User: The target is a YCII-related domain-containing protein from a Bacteroidota bacterium: MPHFLYLIKPVNDWSTGNFTEEEGRLMGEHFAYLKQKFDEGKVMMVGPCVDTTMGIGILETDTPEEAEEIGNNDPAVKAGIVTLEIKDYRVSLWRNSK

The starting nanobody, numbered sequentially, is: QVQLQESGGGLVQPGGSLRLSCAASGSDFIISSMGWYRQVPGKERELVATIKRSGETHFADSARGRFTISRGNAKNTVYLQMNNLKPEDTAVYYCWSLHYTPVPTSTWGQGTQVTVSS

Backbone model:
């Protein structure tokens, strides 16, 4: 099964208080969207770097086109509050979580 | 849900000092950044200082050189040391945080009054 790196970065620097109510709402929609994709088996993991500079995920999809479609329909990406990069990714090591 | 509790405000003469404290509490959160804003009645809330989880700080021009910001050992507490206070520093000071639960969320404290009066 192919894997893809899902990399998002906020457009604004949130760490200095530049974080709006609208951005908060959109990030909530973003999480709900990726949770749905996770429940469908399309997302292996997602999470933010706590310093707010980026969020990463690993997608598992049948095709690269499906991975791009998932990324382009992300509410935070569509609203332009984060940038998106999707790259072919090889899972070389993976440890079972408890 | 994260809650912020400020303390340390009060009345001080010009040239005096105050130290503000703010503690974050709640369940299942991790702080990314904390800081202080202030608001004079009839004006917009303005940035004073922030400190990232890493310890990196940022100050508004009005605060630079007179105020310092630090985090407590538990990293869920932030302090603002305000020195050489001026009447223009009179405001309600609000603690602010950016945190994850697991989405990025910001929260404000209830505010603490600082009054600098001759």
């Amino acid at each position: 099964m192919p894997h893809f790196l899902y990399l998002i970065k906020p457009v604004n620097d949130w760490s200095t208080g530049n974080f709006t109510e609208e951005e908060g709402r959109l990030m909530g929609e973003h999480f709900a969207y990726l949770k749905q994709k996770f429940d469908e088996g399309k997302v292996m993991m997602v999470g933010p770097c706590v310093d707010t500079t980026m969020g990463i995920g690993i997608l598992e999809t049948d095709t690269p086109e499906e991975a791009e479609e998932i990324g382009n329909n992300d509410p935070a990406v569509k609203a332009g509050i984060v940038t998106l990069e999707i790259k072919d990714y090889r899972v070389s090591l993976w440890r079972n979580s408890k | 849900q994260v809650q912020l509790q400020e303390s340390g405000g009060g009345l001080v003469q010009p040239g005096g000092s105050l130290r503000l404290s703010c503690a974050a509490s709640g369940s299942d959160f991790i702080i990314s950044s904390m800081g202080w804003y202030r608001q004079v009645p009839g004006k917009e809330r303005e940035l004073v200082a922030t400190i990232k989880r890493s310890g990196e700080t940022h100050f508004a021009d009005s605060a630079r050189g007179r105020f310092t910001i630090s985090r407590g050992n538990a990293k869920n507490t932030v302090y603002l040391q305000m020195n050489n206070l001026k009447p223009e520093d009179t405001a309600v000071y609000y603690c602010w945080s950016l945190h994850y639960t697991p989405v990025p969320t910001s929260t404000w404290g209830q505010g603490t009054q600082v009054t600098v009066s001759s």

Model: Every structure and effect discussed here is a prediction, with no binding measurements behind it.

User: The first step swaps the nanobody's I30V, P104S and S106L. In CDR1, I30 rests on target V50; in CDR3, P104 meets target W14, F19 and M27, and S106 meets F19. What happens?

Model: The modelled interaction gets much weaker. L106 still reaches F19, but V30 and S104 only graze their partners. Shrinking these nonpolar side chains probably leaves hydrophobic surface uncovered.

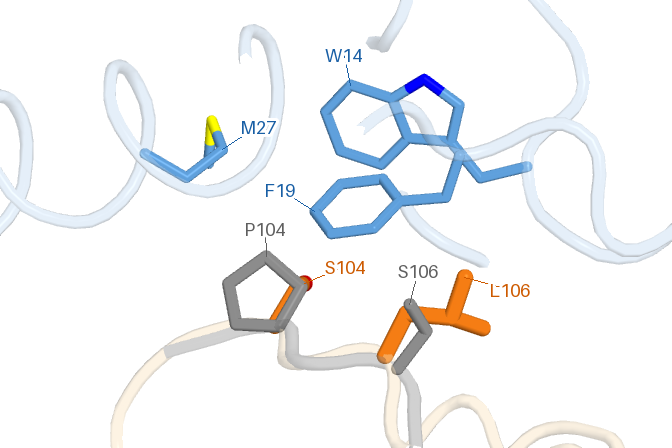
P104S and S106L near W14, F19 and M27, with old side chains gray, new ones orange and target residues blue. Throughout, dashed lines are the polar contacts of just the one model drawn; the description keeps to bonds found in a majority of the models.

User: What about S32F, K52R and P104R? S32 hydrogen-bonds to target V50's backbone, K52 in CDR2 touches target S15, and P104 covers W14, F19 and M27.

Model: They are expected to reduce affinity. R52 gains a salt bridge to target D13, but F32 loses the hydrogen bond and R104 keeps only W14. Arginine may suit that oily patch poorly.

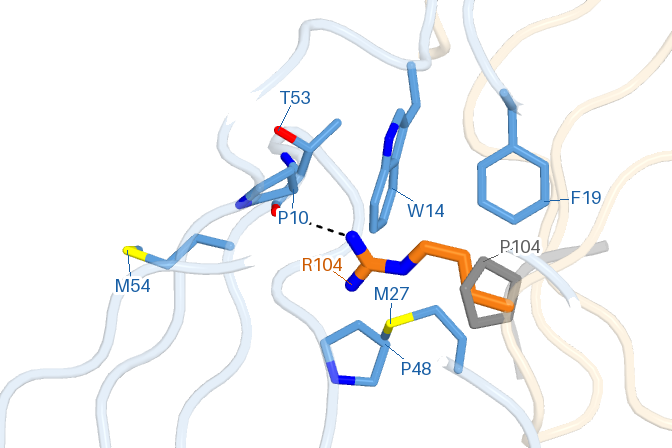
P104R with target W14, F19 and M27.

User: And I31F, S33R and H58N? I31 brushes target V50, S33 hydrogen-bonds to S15's backbone, and H58 lies against T16.

Model: These are predicted to be highly damaging. No reliable binding pose emerges, so contacts cannot explain why.

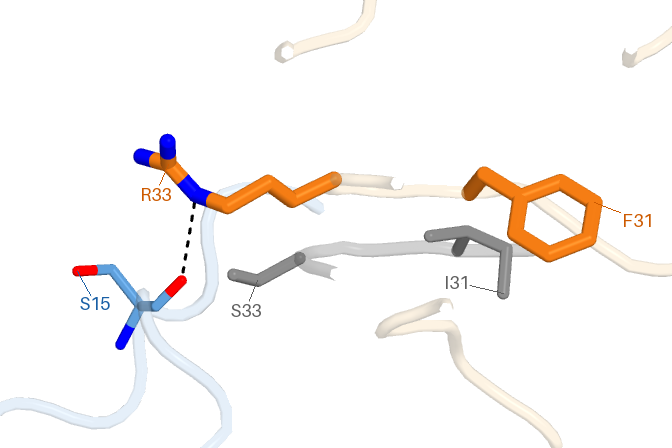
S33R and I31F near target S15.

User: Suppose we take I30V, S32T and L98Y. I30 and S32 meet target V50, while L98 in CDR3 contacts W14, F19 and T52.

Model: This variant is inferior by the score. V30 and T32 still engage V50, but Y98 loses T52, and binder Y100 loses V50 and T52. The tyrosine may unsettle neighboring packing.

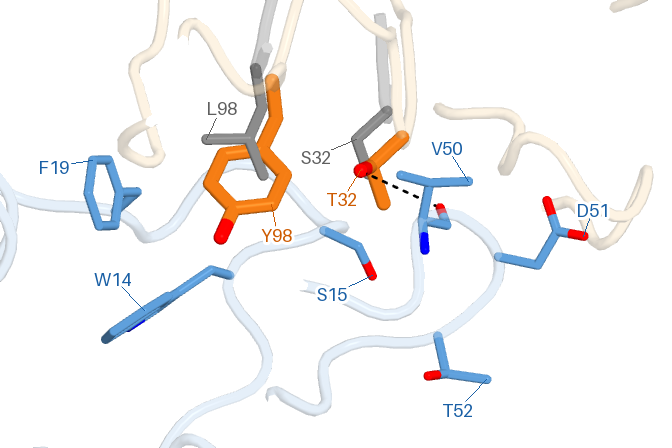
L98Y and S32T with target W14, F19, V50 and T52.

User: How do H58R and L98A fare, with H58 on target T16 and L98 on W14, F19 and T52?

Model: They are expected to hurt badly. R58 forms a salt bridge with target D13, but A98 hardly reaches even W14. Alanine probably leaves a hollow that the charge pair cannot repay.

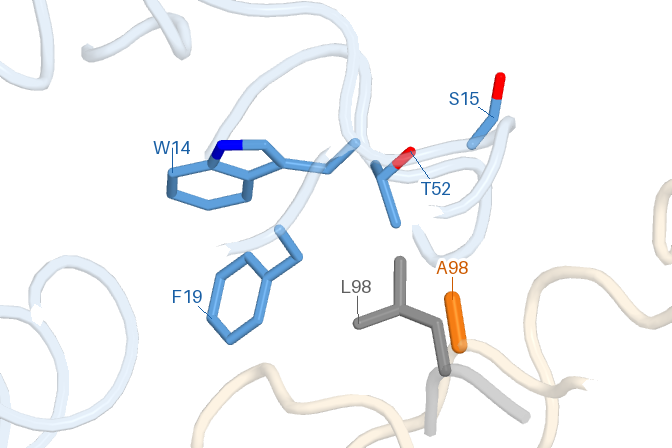
L98A with target W14, F19 and T52.

User: Next come R53N and Y100R. R53 skims target V50, and Y100 in CDR3 lies across P48, V50 and T52.

Model: The modelled interaction weakens. N53 settles against V50, but R100 retains only P48. A flexible, charged chain seems a poor substitute for a ring here.

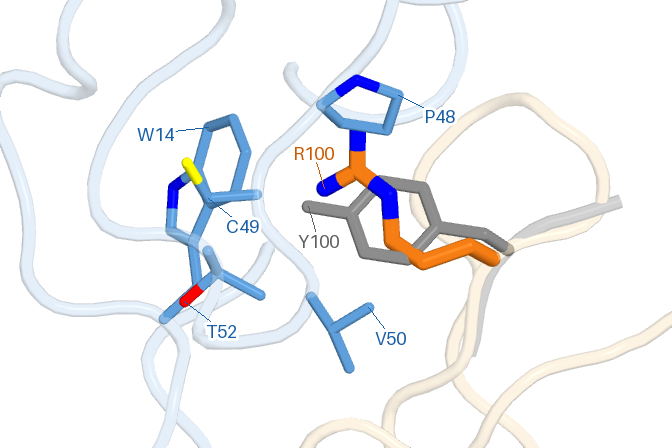
Y100R with target P48, V50 and T52.

User: What of T50D, H58S and Y100E? The binder's T50 and H58 touch target T16, and Y100 spans P48, V50 and T52.

Model: Expected affinity drops sharply. The model cannot place this binder with confidence. Burying new negative charges could be costly, but that is conjecture.

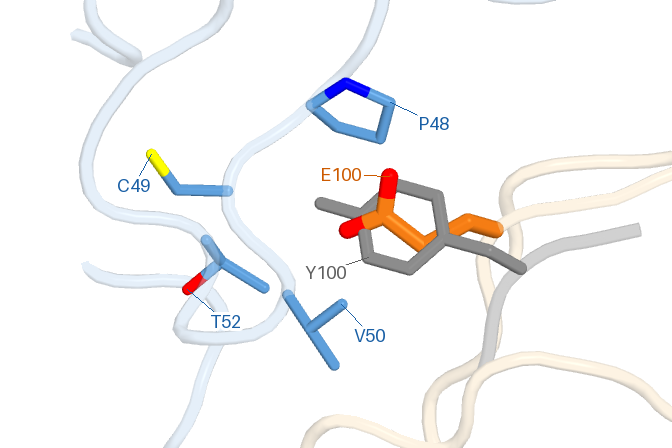
Y100E, laid onto the earlier design's pose, with target P48, V50 and T52.

User: Consider S32D, T50L and P102S. S32 bonds to target V50, binder T50 meets T16, and P102 in CDR3 meets F31.

Model: The set is predicted to be damaging. L50 and S102 keep their partners, while D32 gives up V50 for target D51 and T52. Putting an aspartate beside another may be the cost.

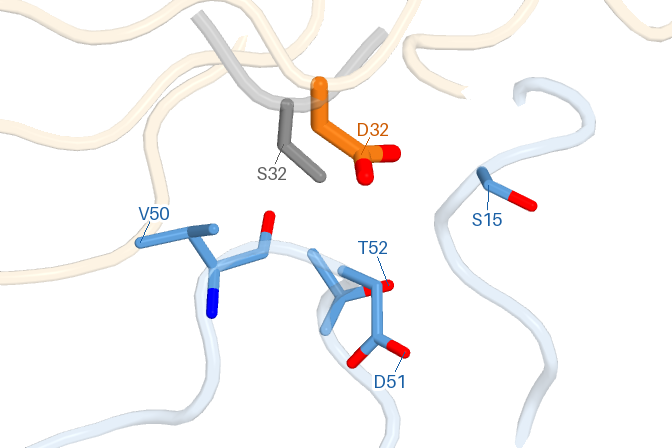
S32D with target V50, D51 and T52.

User: How about S32Y, L98W and S106T? S32 touches target V50, L98 touches W14, F19 and T52, and S106 touches F19.

Model: They are expected to hurt. Y32 gains contacts, but W98 trades target T52 for T53, T106 scarcely meets F19, and binder P104 loses W14. The bulky rings may crowd their neighbors.

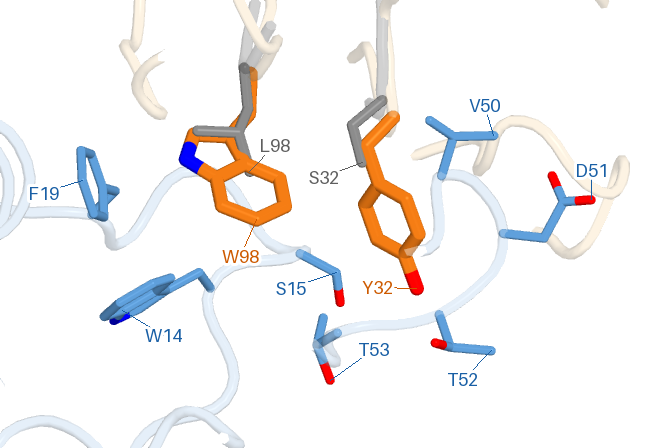
S32Y and L98W with target W14, F19, V50 and T52.

User: And I31Y, L98K and P102L? I31 grazes target V50, L98 sits against W14, F19 and T52, and P102 against F31.

Model: By the score, this is far inferior. There is no trustworthy pose to inspect, though lysine's charge would plausibly be unwelcome in leucine's hydrophobic site.

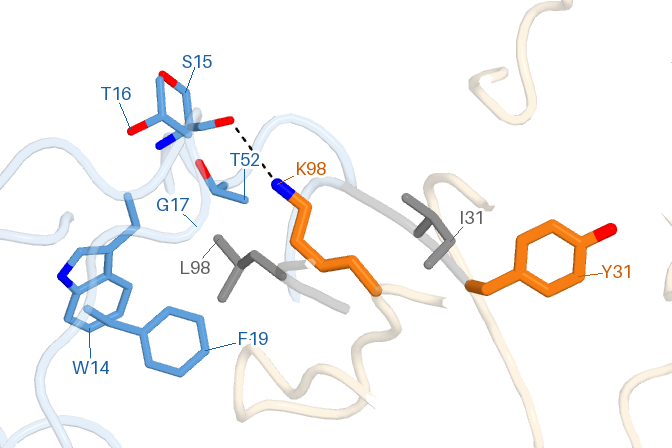
L98K and I31Y with target W14, F19 and T52.

User: What do S32A, S33A and Y100F do? The serines hydrogen-bond to the backbone of target V50 and S15, respectively, and Y100 covers P48, V50 and T52.

Model: They are predicted to be tolerated, with about no change, so the start remains the best design so far. Both hydrogen bonds vanish, while F100 keeps the tyrosine's partners. These hydroxyls appear dispensable.

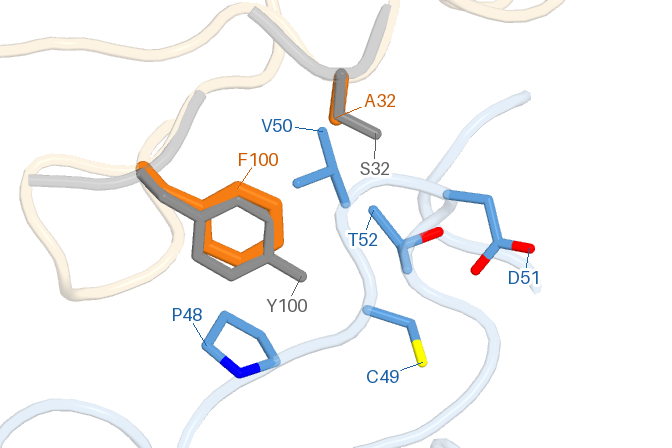
Y100F and S32A with target P48, V50 and T52.

User: Now take T50S, L98F and P102D. Binder T50 contacts target T16, L98 contacts W14, F19 and T52, and P102 contacts F31.

Model: They are expected to enhance affinity, and all carry forward into the best design so far. S50 loosens from T16, D102 stays on F31, and F98 keeps all of leucine's partners. Phenylalanine may fill that site better without tyrosine's hydroxyl or tryptophan's bulk, though no swap is isolated.

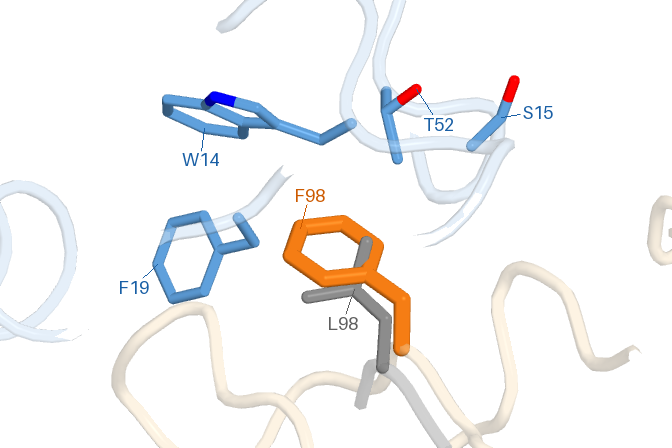
L98F with target W14, F19 and T52.

User: On that design, what about W96Y and H99Q in CDR3? W96 lies along target S15, T16 and G17; H99 has no lasting contact.

Model: The modelled interaction gets stronger, and both swaps join the best design so far. Y96 hydrogen-bonds to the backbone of S15 and G17, and binder framework residue L47 now meets T16, while Q99 has no steady partner. A closer fit to this loop may contribute.

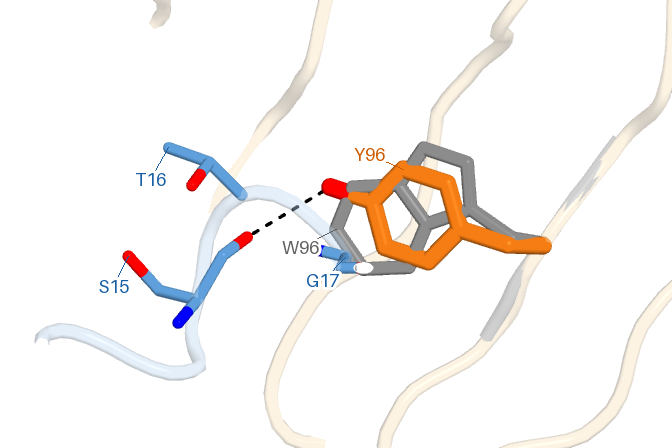
W96Y with target S15, T16 and G17.

User: From there, how do P104L, T105V and S106I fare? P104 covers target W14, F19 and M27, T105 brushes F19, and S106 rests on it.

Model: Predicted affinity falls steeply. L104 keeps the same partners and I106 adds target G17, but binder Y96 loses G17 and Y100 loses V50. Proline's rigidity may hold CDR3 in shape, which would fit steps 1 and 2 as well.

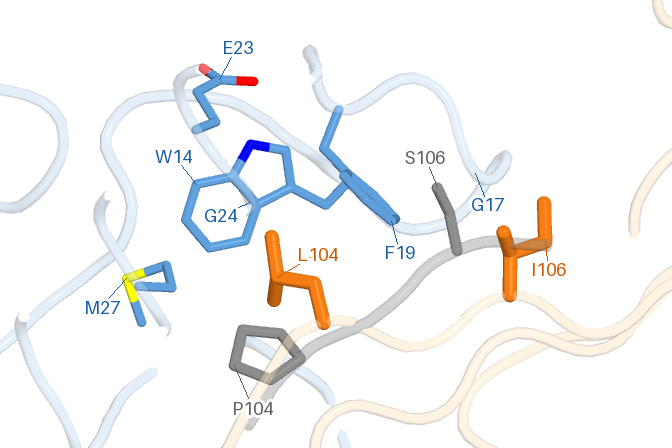
P104L and S106I with target W14, G17, F19 and M27.

User: What about S32Y, Y96W and S106G? S32 bonds to target V50, Y96 to S15 and G17, and S106 touches F19.

Model: The result is inferior by the score. Y32 leaves V50 for neighbors including D51 and T52, W96 packs without hydrogen bonds, and G106 nearly loses F19. Binder F98 also loses T52, suggesting crowding by Y32.

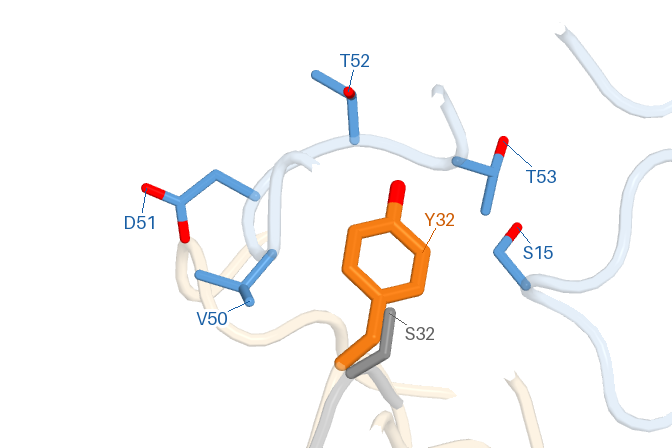
S32Y with target V50, D51 and T52.

User: And S33G, Y100D and S106A? S33 bonds to target S15, Y100 spans P48, V50 and T52, and S106 meets F19.

Model: These are expected to reduce affinity greatly. A106 keeps F19, but G33 and D100 make only glancing contact. Losing the ring at 100 is a likely cause, as in steps 6 and 7.

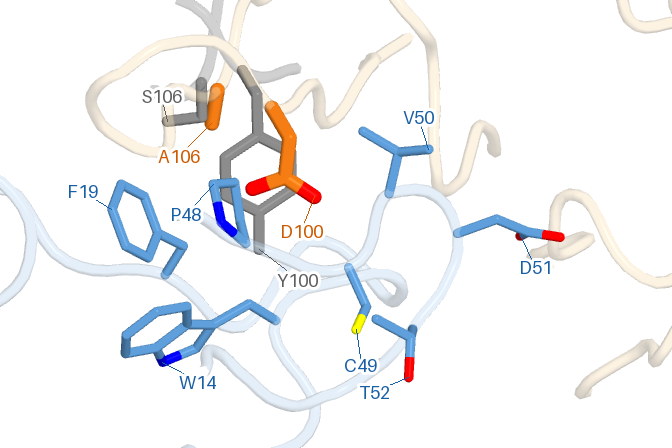
Y100D and S106A with target F19, P48, V50 and T52.

User: What happens with S32A, Y96W and S106L? S32 hydrogen-bonds to target V50, Y96 to S15 and G17, and S106 lies on F19.

Model: They are predicted to be advantageous, and all are kept. Those hydrogen bonds disappear, but A32 nestles against V50, W96 against T16 and G17, and L106 against G17 and F19. Step 15 also has W96, so the contrast points to positions 32 and 106, probably through better nonpolar packing. S106L's poor showing in step 1 may reflect the accompanying swaps.

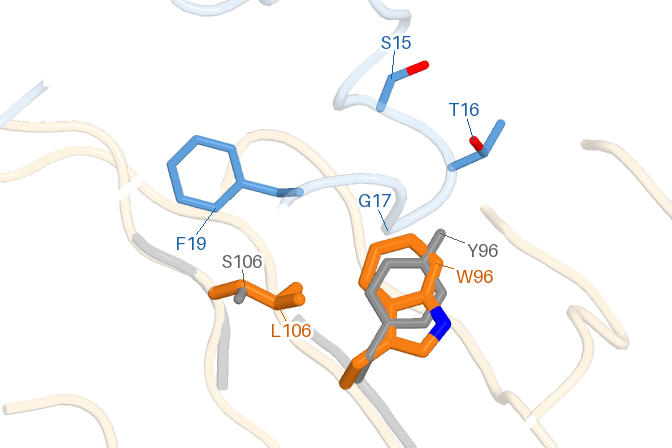
Y96W and S106L with target T16, G17 and F19.

User: Which design is best overall?

Model: The one from step 17, which has a confident modelled interface and is far superior to the start by the score. It carries S32A, T50S, L98F, H99Q, P102D and S106L: QVQLQESGGGLVQPGGSLRLSCAASGSDFIIASMGWYRQVPGKERELVASIKRSGETHFADSARGRFTISRGNAKNTVYLQMNNLKPEDTAVYYCWSFQYTDVPTLTWGQGTQVTVSS

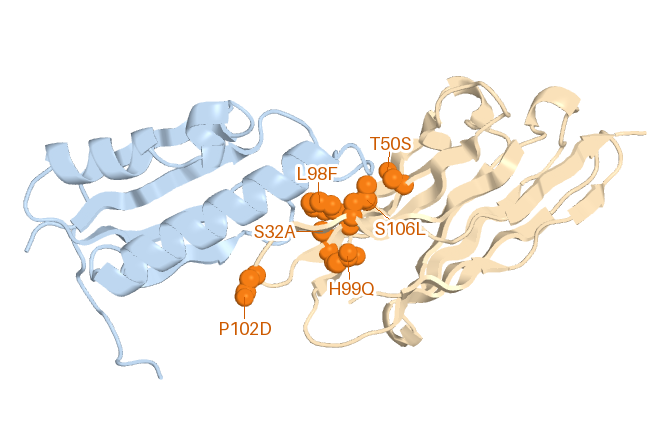
The whole final complex, target pale blue and binder pale orange, with side chains that differ from the start as orange spheres.

User: What does this target want from a binder?

Model: The predictions favor hydrophobic packing led by CDR3. Phenylalanine at 98 and proline at 104 cover target W14 and F19, with leucine at 106 alongside. Position 100 wants tyrosine or phenylalanine over target P48, V50 and T52, and 96 accepts tryptophan or tyrosine against T16 and G17. Binder D102 and V103 meet target F31, while small residues at 32 and 33 suit V50 and S15.

The predictions disfavor charge at 98, 100 or 104, replacing P104, shrinking 98, and bulk or aspartate at 32. New salt bridges do not rescue designs that lose packing. Since the swaps always come in groups, each preference remains an inference.